# Editing a nanobody against an XkdX family protein

A tyrosine near the C-terminus marks the site on this target, an XkdX family protein from Bacillales. Beside it lie the chain's short tail and a helix bearing two glutamates.

Target sequence: MILGFRTSTYARDIYLYGNRTFAQVPVEYTEPIKEYAANTFSDAQLLSALTNGWVTQQEYDDTLAYKAV

Starting nanobody: DVQLVESGGGLVQPGGSLRLSCAASGFISSLKYMGWFRQAPGKEREFIGAIGTFTGFTYYAVSEKGRFTISRDNSKNTLYLQMNSLRPEDTAVYYCAAIDTPAGRSNPNYYNYWGQGTLVTVSS

Modelled complex:
């Protein structure tokens, strides 16, 4: 069961704080985190996470796919 | 491997309301979005909105300014479209659809699975 508050907490930790990685979250949260981040964080925040090394290029690219309508 | 079946269409007077249902079955765990489209005679399929299957976020076409609401009952694998304040120009065949990629949620060419459609007629 995917819990919304866990999704948002993980997404902030990964993209905003850099104190948790995708490898450190349950696998079922991987896609919800990406969708949440794409809808919630600015392009600058997402790019900053990539630049800081908090997410991989593939994780960043997969997250941006959720913005393509 | 995914089956979608719409229901709830019919004849309604202007200003009325309808609730459409879409029952999903089969291999649904990989779906990223479920959405609603409509097609009026002689027109292309038009995106109404979609729901993210993981987050429950709803996404609406700009033209659907609050008259339509998308929801999903995960226990029944059923997608709903609540349509209020219906107008004659809402007359169309309404389609439920699903997509297994994160990109293209508003583009009918990206949707892999489609229901048969349900006719909604808005007329006095």
């Amino acid at each position: 069961m995917i819990l919304g508050f866990r999704t948002s907490t993980y997404a902030r930790d990964i993209y905003l704080y850099g104190n948790r990685t995708f490898a450190q979250v349950p696998v079922e949260y991987t896609e919800p985190i990406k969708e949440y981040a794409a809808n919630t964080f600015s392009d600058a925040q997402l790019l900053s996470a990539l630049t800081n090394g908090w997410v991989t290029q593939q994780e960043y690219d997969d997250t941006l796919a959720y913005k393509a309508v | 491997d995914v089956q979608l079946v719409e229901s709830g269409g019919g004849l309604v007077q202007p200003g009325g309301s309808l609730r459409l249902s879409c029952a999903a079955s089969g291999f649904i765990s990989s779906l990223k979005y479920m959405g609603w489209f409509r097609q009026a005679p002689g027109k292309e399929r038009e995106f109404i909105g979609a729901i993210g299957t993981f987050t429950g976020f709803t996404y609406y076409a700009v033209s659907e300014k609050g008259r339509f609401t998308i929801s999903r009952d995960n226990s029944k694998n059923t997608l709903y479209l609540q349509m209020n304040s219906l107008r004659p120009e809402d007359t169309a065949v309404y389609y439920c659809a699903a997509i297994d990629t994160p990109a293209g949620r508003s583009n009918p060419n990206y949707y892999n699975y489609w229901g048969q459609g349900t006719l909604v007629t808005v007329s006095s």

All structures and binding changes here are computed predictions, not measurements. Residues are numbered sequentially along each chain, not by an antibody scheme. Each step edits the parent, meaning the best binder design so far.

## Step 1: Lys32Tyr and Ser106Arg

Lys32 in CDR1 rests against target Glu31, and Ser106 in CDR3 grazes target Val69. With both edits, predicted binding rises, and the pair is carried forward. Tyr32 contacts target Glu31 and Tyr66, Arg106 packs against target Val69 and forms a backbone hydrogen bond with it, and binder Phe57 gains contact with target Glu35. Either edit could account for the gain.

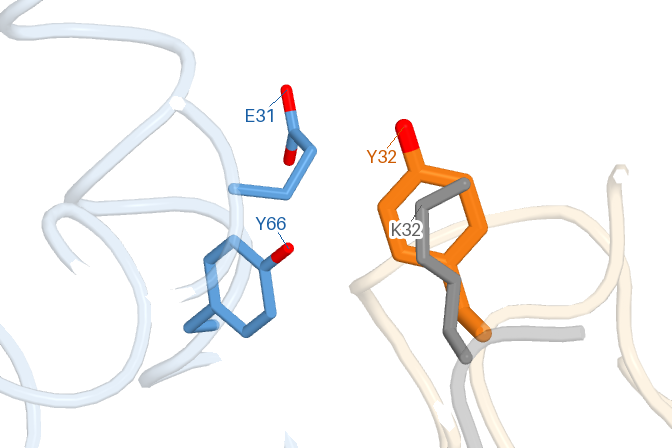
Lys32Tyr, with the old side chain gray, the new one orange, and target Glu31 and Tyr66 blue. Throughout, dashed lines are the polar contacts of just the one model drawn; only those that persist from model to model count as bonds in the text.

## Step 2: Asn107Trp

Asn107 in CDR3 only brushes target Val69. Asn107Trp sends modelled binding down relative to the parent. Trp107 hydrogen-bonds to the backbone of target Val69, but binder Arg106 loses its own bond there, probably an unfavorable trade.

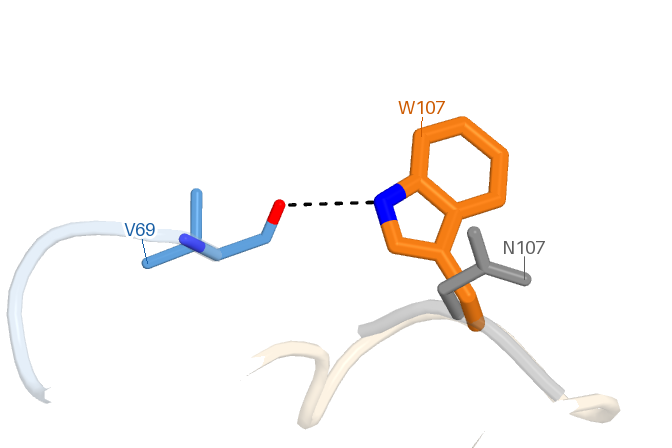
Asn107Trp beside target Val69.

## Step 3: Pro102Val

Pro102 in CDR3 sits against target Ala65 and Tyr66. Predicted binding with Pro102Val worsens sharply, and the model cannot place the binder reliably. Valine is similarly small and nonpolar, so the missing feature may be proline's ring and its restraint on the backbone.

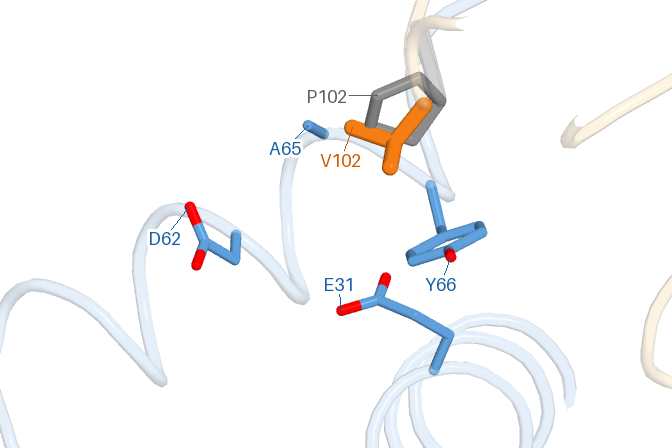
Pro102Val with target Glu31, Asp62, Ala65 and Tyr66.

## Step 4: Phe57Asn

Phe57 in CDR2 lies across target Glu35, Tyr36 and Asn39. By the model's reckoning, the Phe57Asn variant is a far weaker binder than the parent. Its placement is uncertain, but a small polar amide is unlikely to cover the helix as a phenyl ring does.

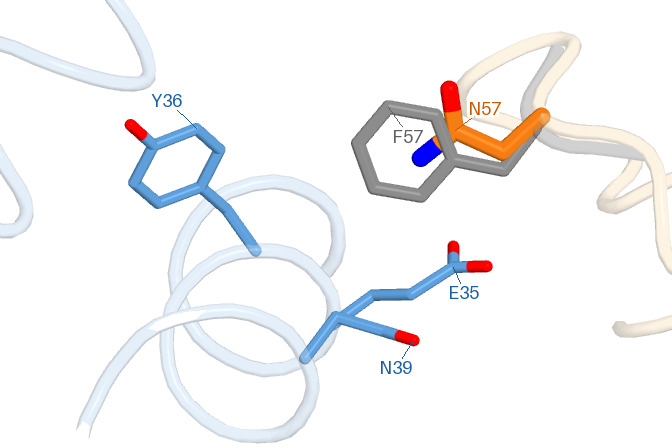
Phe57Asn overlaid on the parent's pose, with target Glu35, Tyr36 and Asn39.

## Step 5: Tyr59Gln and Ala103Leu

Tyr59 in CDR2 hydrogen-bonds to target Glu35 and Asn39, while Ala103 in CDR3 skims target Ala65 and Ala68. With these edits, computed binding drops steeply, and no dependable complex emerges. Glutamine may fall short of tyrosine's partners, or leucine may crowd the interface.

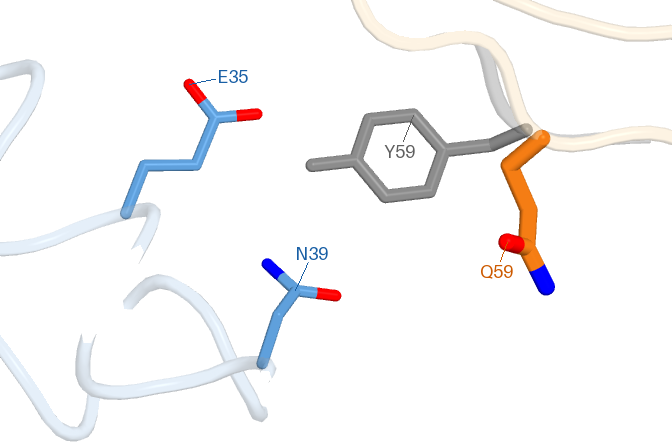
Tyr59Gln overlaid on the parent's pose, with target Glu35 and Asn39.

## Step 6: Arg105Leu and Asn107Ser

Arg105 in CDR3 hydrogen-bonds to the backbone of target Tyr66 and leans on target Val69, which binder Asn107 just reaches. The pair puts predicted binding far below the parent's, with no well-defined pose. Leucine's side chain cannot donate a hydrogen bond, a plausible cause, although the serine may contribute.

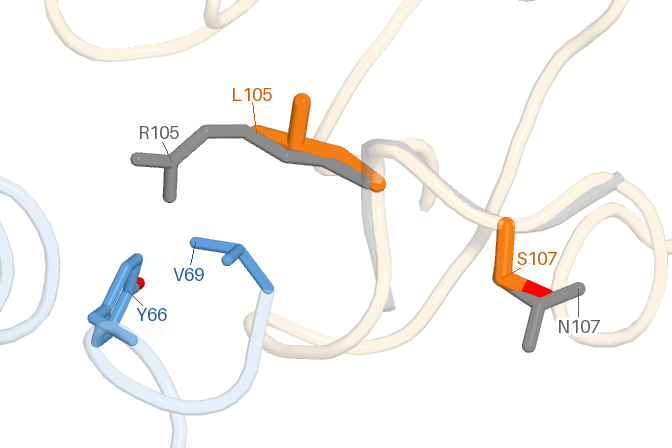
Arg105Leu and Asn107Ser overlaid on the parent's pose, with target Tyr66 and Val69.

## Step 7: Ala103Lys

Binder Ala103 makes only glancing contact with target Ala65 and Ala68. Predicted binding with Ala103Lys holds, and the parent stays. Lys103 packs against target Ala65 without evident benefit, its flexibility perhaps letting the charge point into solvent.

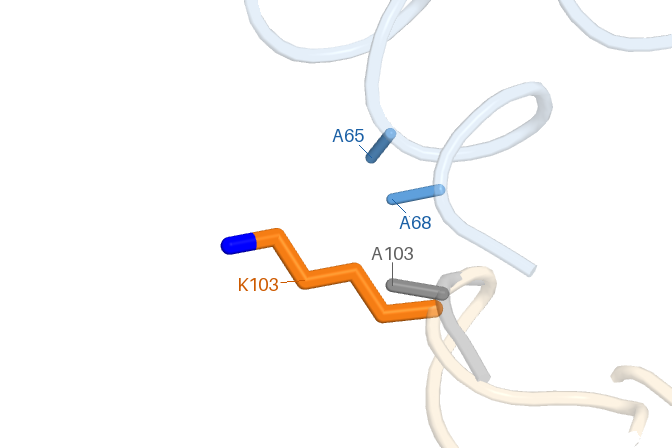
Ala103Lys near target Ala65 and Ala68.

## Step 8: Thr55Ile and Gly104Ser

Thr55 in CDR2 contacts target Pro32 and Glu35, hydrogen-bonding to the latter, and Gly104 in CDR3 pairs backbone to backbone with target Ala68. The model rates this variant a much weaker binder than the parent and finds no convincing placement. Isoleucine lacks threonine's hydroxyl, and serine may restrict a backbone shape that glycine allows. Either could be responsible.

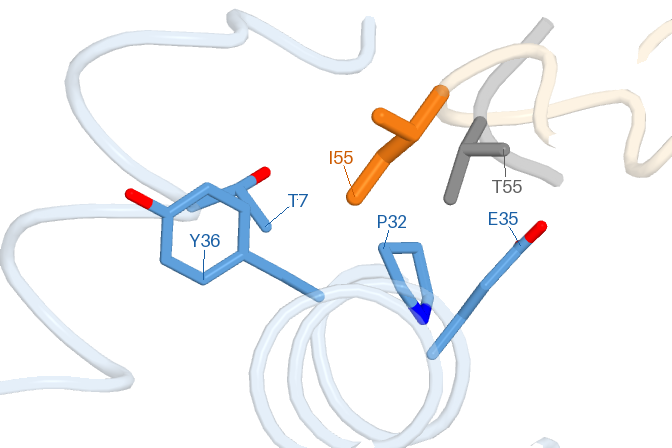
Thr55Ile with target Thr7, Pro32, Glu35 and Tyr36.

## Step 9: Phe57Ser

The ring of binder Phe57 covers target Glu35, Tyr36 and Asn39. With serine there, modelled binding drops heavily, leaving the pose unresolved. Like asparagine, serine is small and polar, which suggests that this patch needs a broad nonpolar partner.

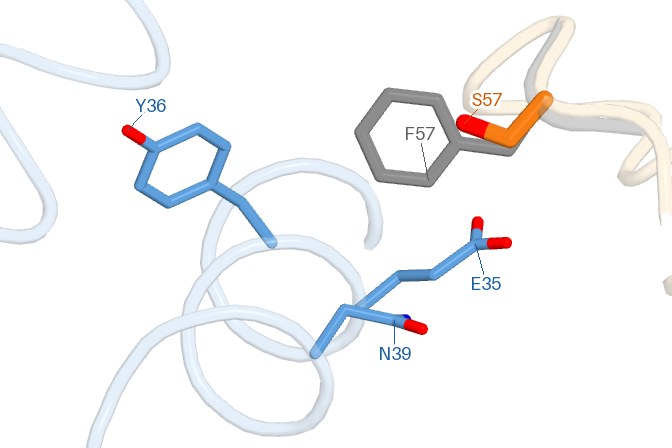
Phe57Ser overlaid on the parent's pose, with target Glu35, Tyr36 and Asn39.

## Step 10: Pro102Ile

Binder Pro102 meets the target helix at Ala65 and Tyr66. Pro102Ile takes computed binding far below the parent's, and the contacts cannot be read with confidence. Extra hydrophobic bulk apparently does not replace the ring.

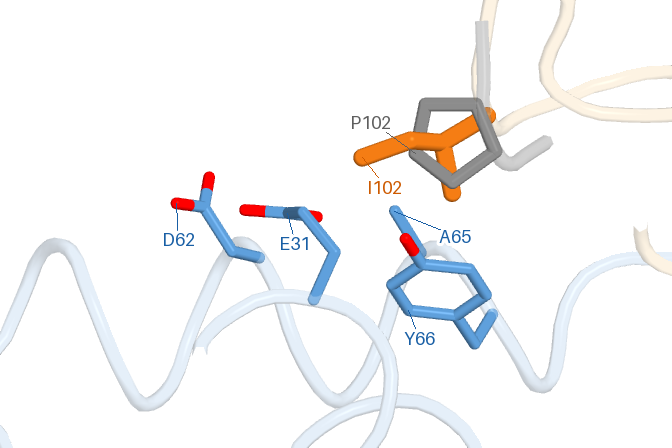
Pro102Ile with target Glu31, Asp62, Ala65 and Tyr66.

## Step 11: Tyr32Arg and Tyr59Asn

Binder Tyr32 lies against target Glu31 and Tyr66, and binder Tyr59 hydrogen-bonds to target Glu35 and Asn39. Predicted binding with both replaced worsens greatly, with no reliable pose. Losing Tyr59 is common to this step and step 5, making it a likely cause, though neither isolates it.

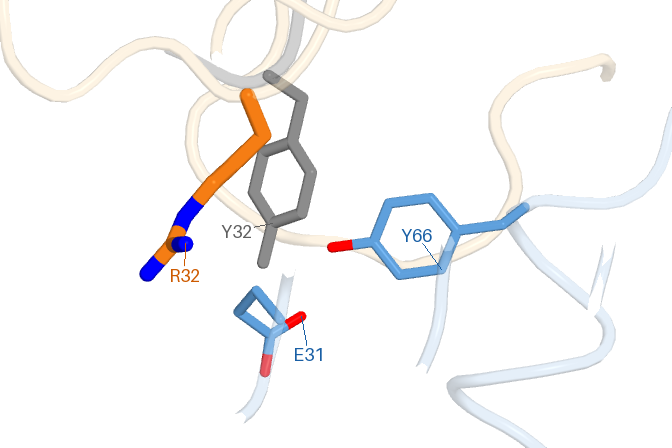
Tyr32Arg beside target Glu31 and Tyr66.

## Step 12: Tyr33His and Arg106Lys

Tyr33 in CDR1 grazes target Glu35 and Tyr66, while binder Arg106 holds target Val69 through packing and a backbone bond. By the model's estimate, the variant binds about as well as the parent, which is retained. His33 hydrogen-bonds to target Glu35 and packs against target Tyr66, and Lys106 preserves arginine's contacts and charge. The cost of stripping water from polar groups may offset the new contacts.

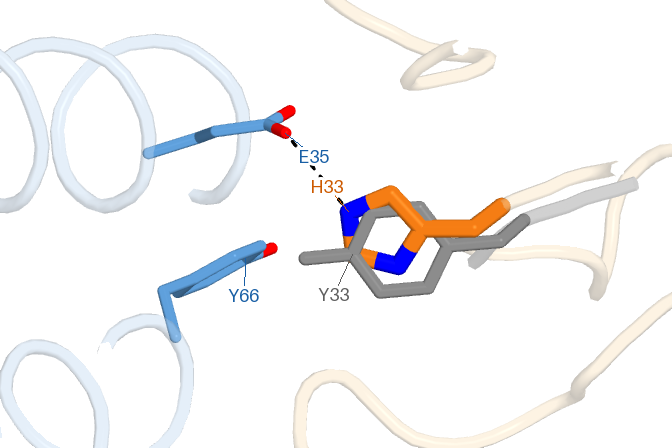
Tyr33His with target Glu35 and Tyr66.

## Step 13: Pro102Thr

Binder Pro102 nestles against target Ala65 and Tyr66. With threonine in its place, predicted binding falls sharply and the pose becomes uncertain. Three beta-branched replacements, polar or not, now fare alike, consistent with a need for proline's shape or rigidity.

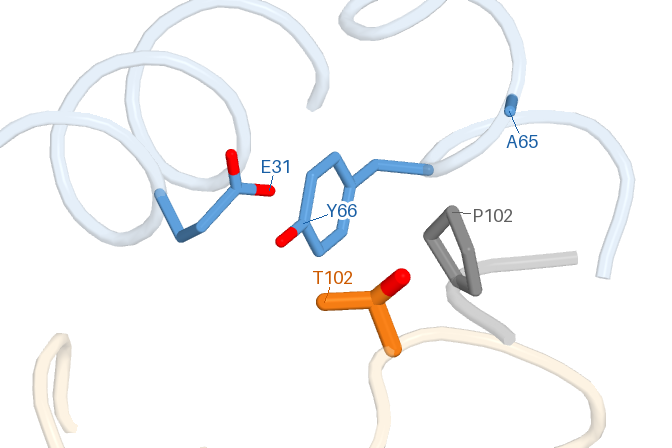
Pro102Thr with target Glu31, Ala65 and Tyr66.

## Step 14: Tyr32Ile

Binder Tyr32 spans target Glu31 and Tyr66. Tyr32Ile leaves modelled binding flat, and the parent is unchanged. Ile32 scarcely reaches either residue, so the aromatic packing seems dispensable. This hints that Ser106Arg matters more in step 1.

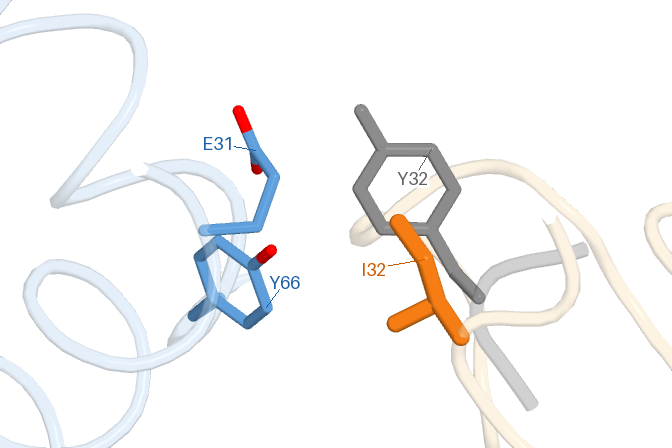
Tyr32Ile beside target Glu31 and Tyr66.

## Step 15: Tyr110Lys

Tyr110 in CDR3 has no consistent contact with the target. Predicted binding with Tyr110Lys improves, and this variant becomes the parent. Lys110 makes no steady contact either, so the contacts do not explain the gain.

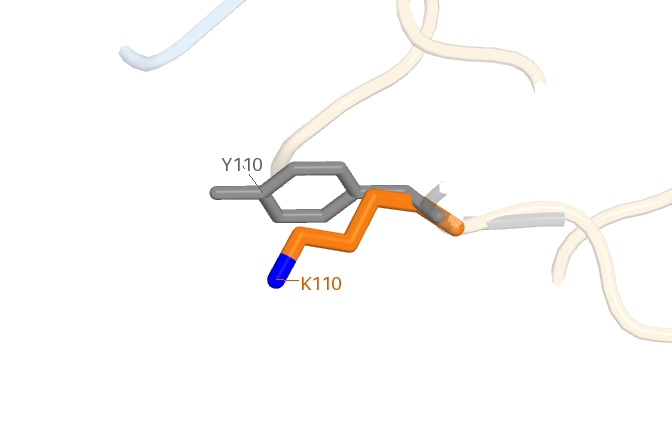
Tyr110Lys, with no target residue near enough to draw.

## Step 16: Arg106Tyr

Binder Arg106 rests on target Val69, and their backbones share a hydrogen bond. The model judges the Arg106Tyr variant a weaker binder than the parent. Tyr106 keeps both interactions, while binder Arg105 exchanges its packing against target Val69 for a backbone bond. That shift may be costly, as may losing a positive charge near the target's terminal carboxylate.

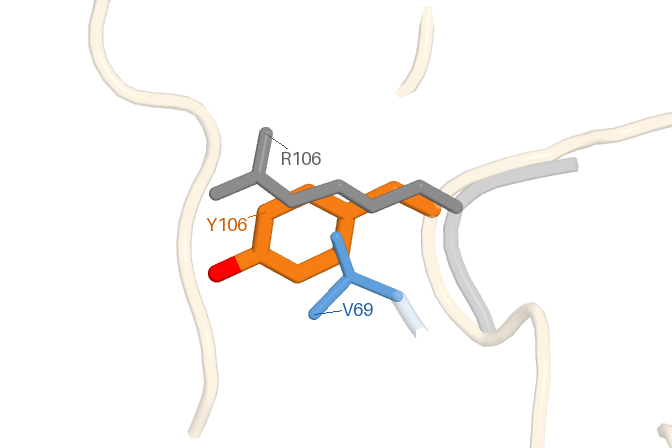
Arg106Tyr beside target Val69.

## Step 17: Tyr33Phe

Binder Tyr33 lightly touches target Glu35 and Tyr66. With phenylalanine there, predicted binding rises, and the edit is kept. Phe33 packs against target Tyr66. Removing the hydroxyl probably lets the ring settle without burying a polar group, something histidine cannot offer.

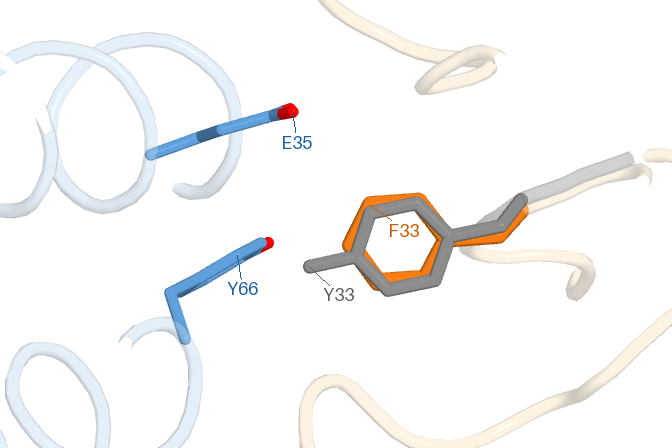
Tyr33Phe with target Glu35 and Tyr66.

## The resulting design

The best design carries Lys32Tyr, Tyr33Phe, Ser106Arg and Tyr110Lys. Its predicted binding is far better than the starting nanobody's, and its interface is modelled with moderate confidence.

Final sequence: DVQLVESGGGLVQPGGSLRLSCAASGFISSLYFMGWFRQAPGKEREFIGAIGTFTGFTYYAVSEKGRFTISRDNSKNTLYLQMNSLRPEDTAVYYCAAIDTPAGRRNPNKYNYWGQGTLVTVSS

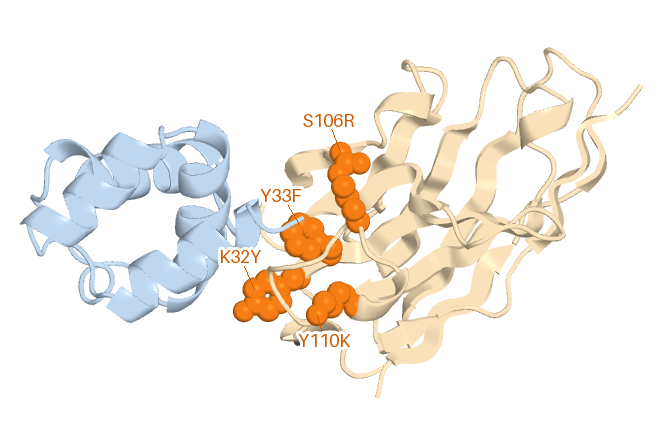
The final complex, with the target pale blue, the binder pale orange and side chains that differ from the start as orange spheres.

## What this target wants from a binder

Along the target helix from Glu31 to Asn39, the predictions favor aromatic cover and hydroxyl partners from CDR2. Binder Phe54, never edited, and Phe57 supply the rings. Binder Thr55 and Tyr59 hydrogen-bond to target Glu35, and Tyr59 also to target Asn39.

Around target Tyr66, they favor proline at binder position 102 and a nonpolar ring at 33. The target's tail is held largely through its backbone, by binder Gly104, Arg105 and a preferably positive residue at 106. Binder position 32 accepts tyrosine or isoleucine, 103 accepts alanine or lysine, and lysine at 110 helps for reasons that remain unclear.

The predictions argue against beta-branched residues at binder position 102, small polar ones at 57, tyrosine at 106 and tryptophan at 107. They also favor keeping binder Thr55, Tyr59, Gly104 and Arg105, although that evidence comes only from paired edits.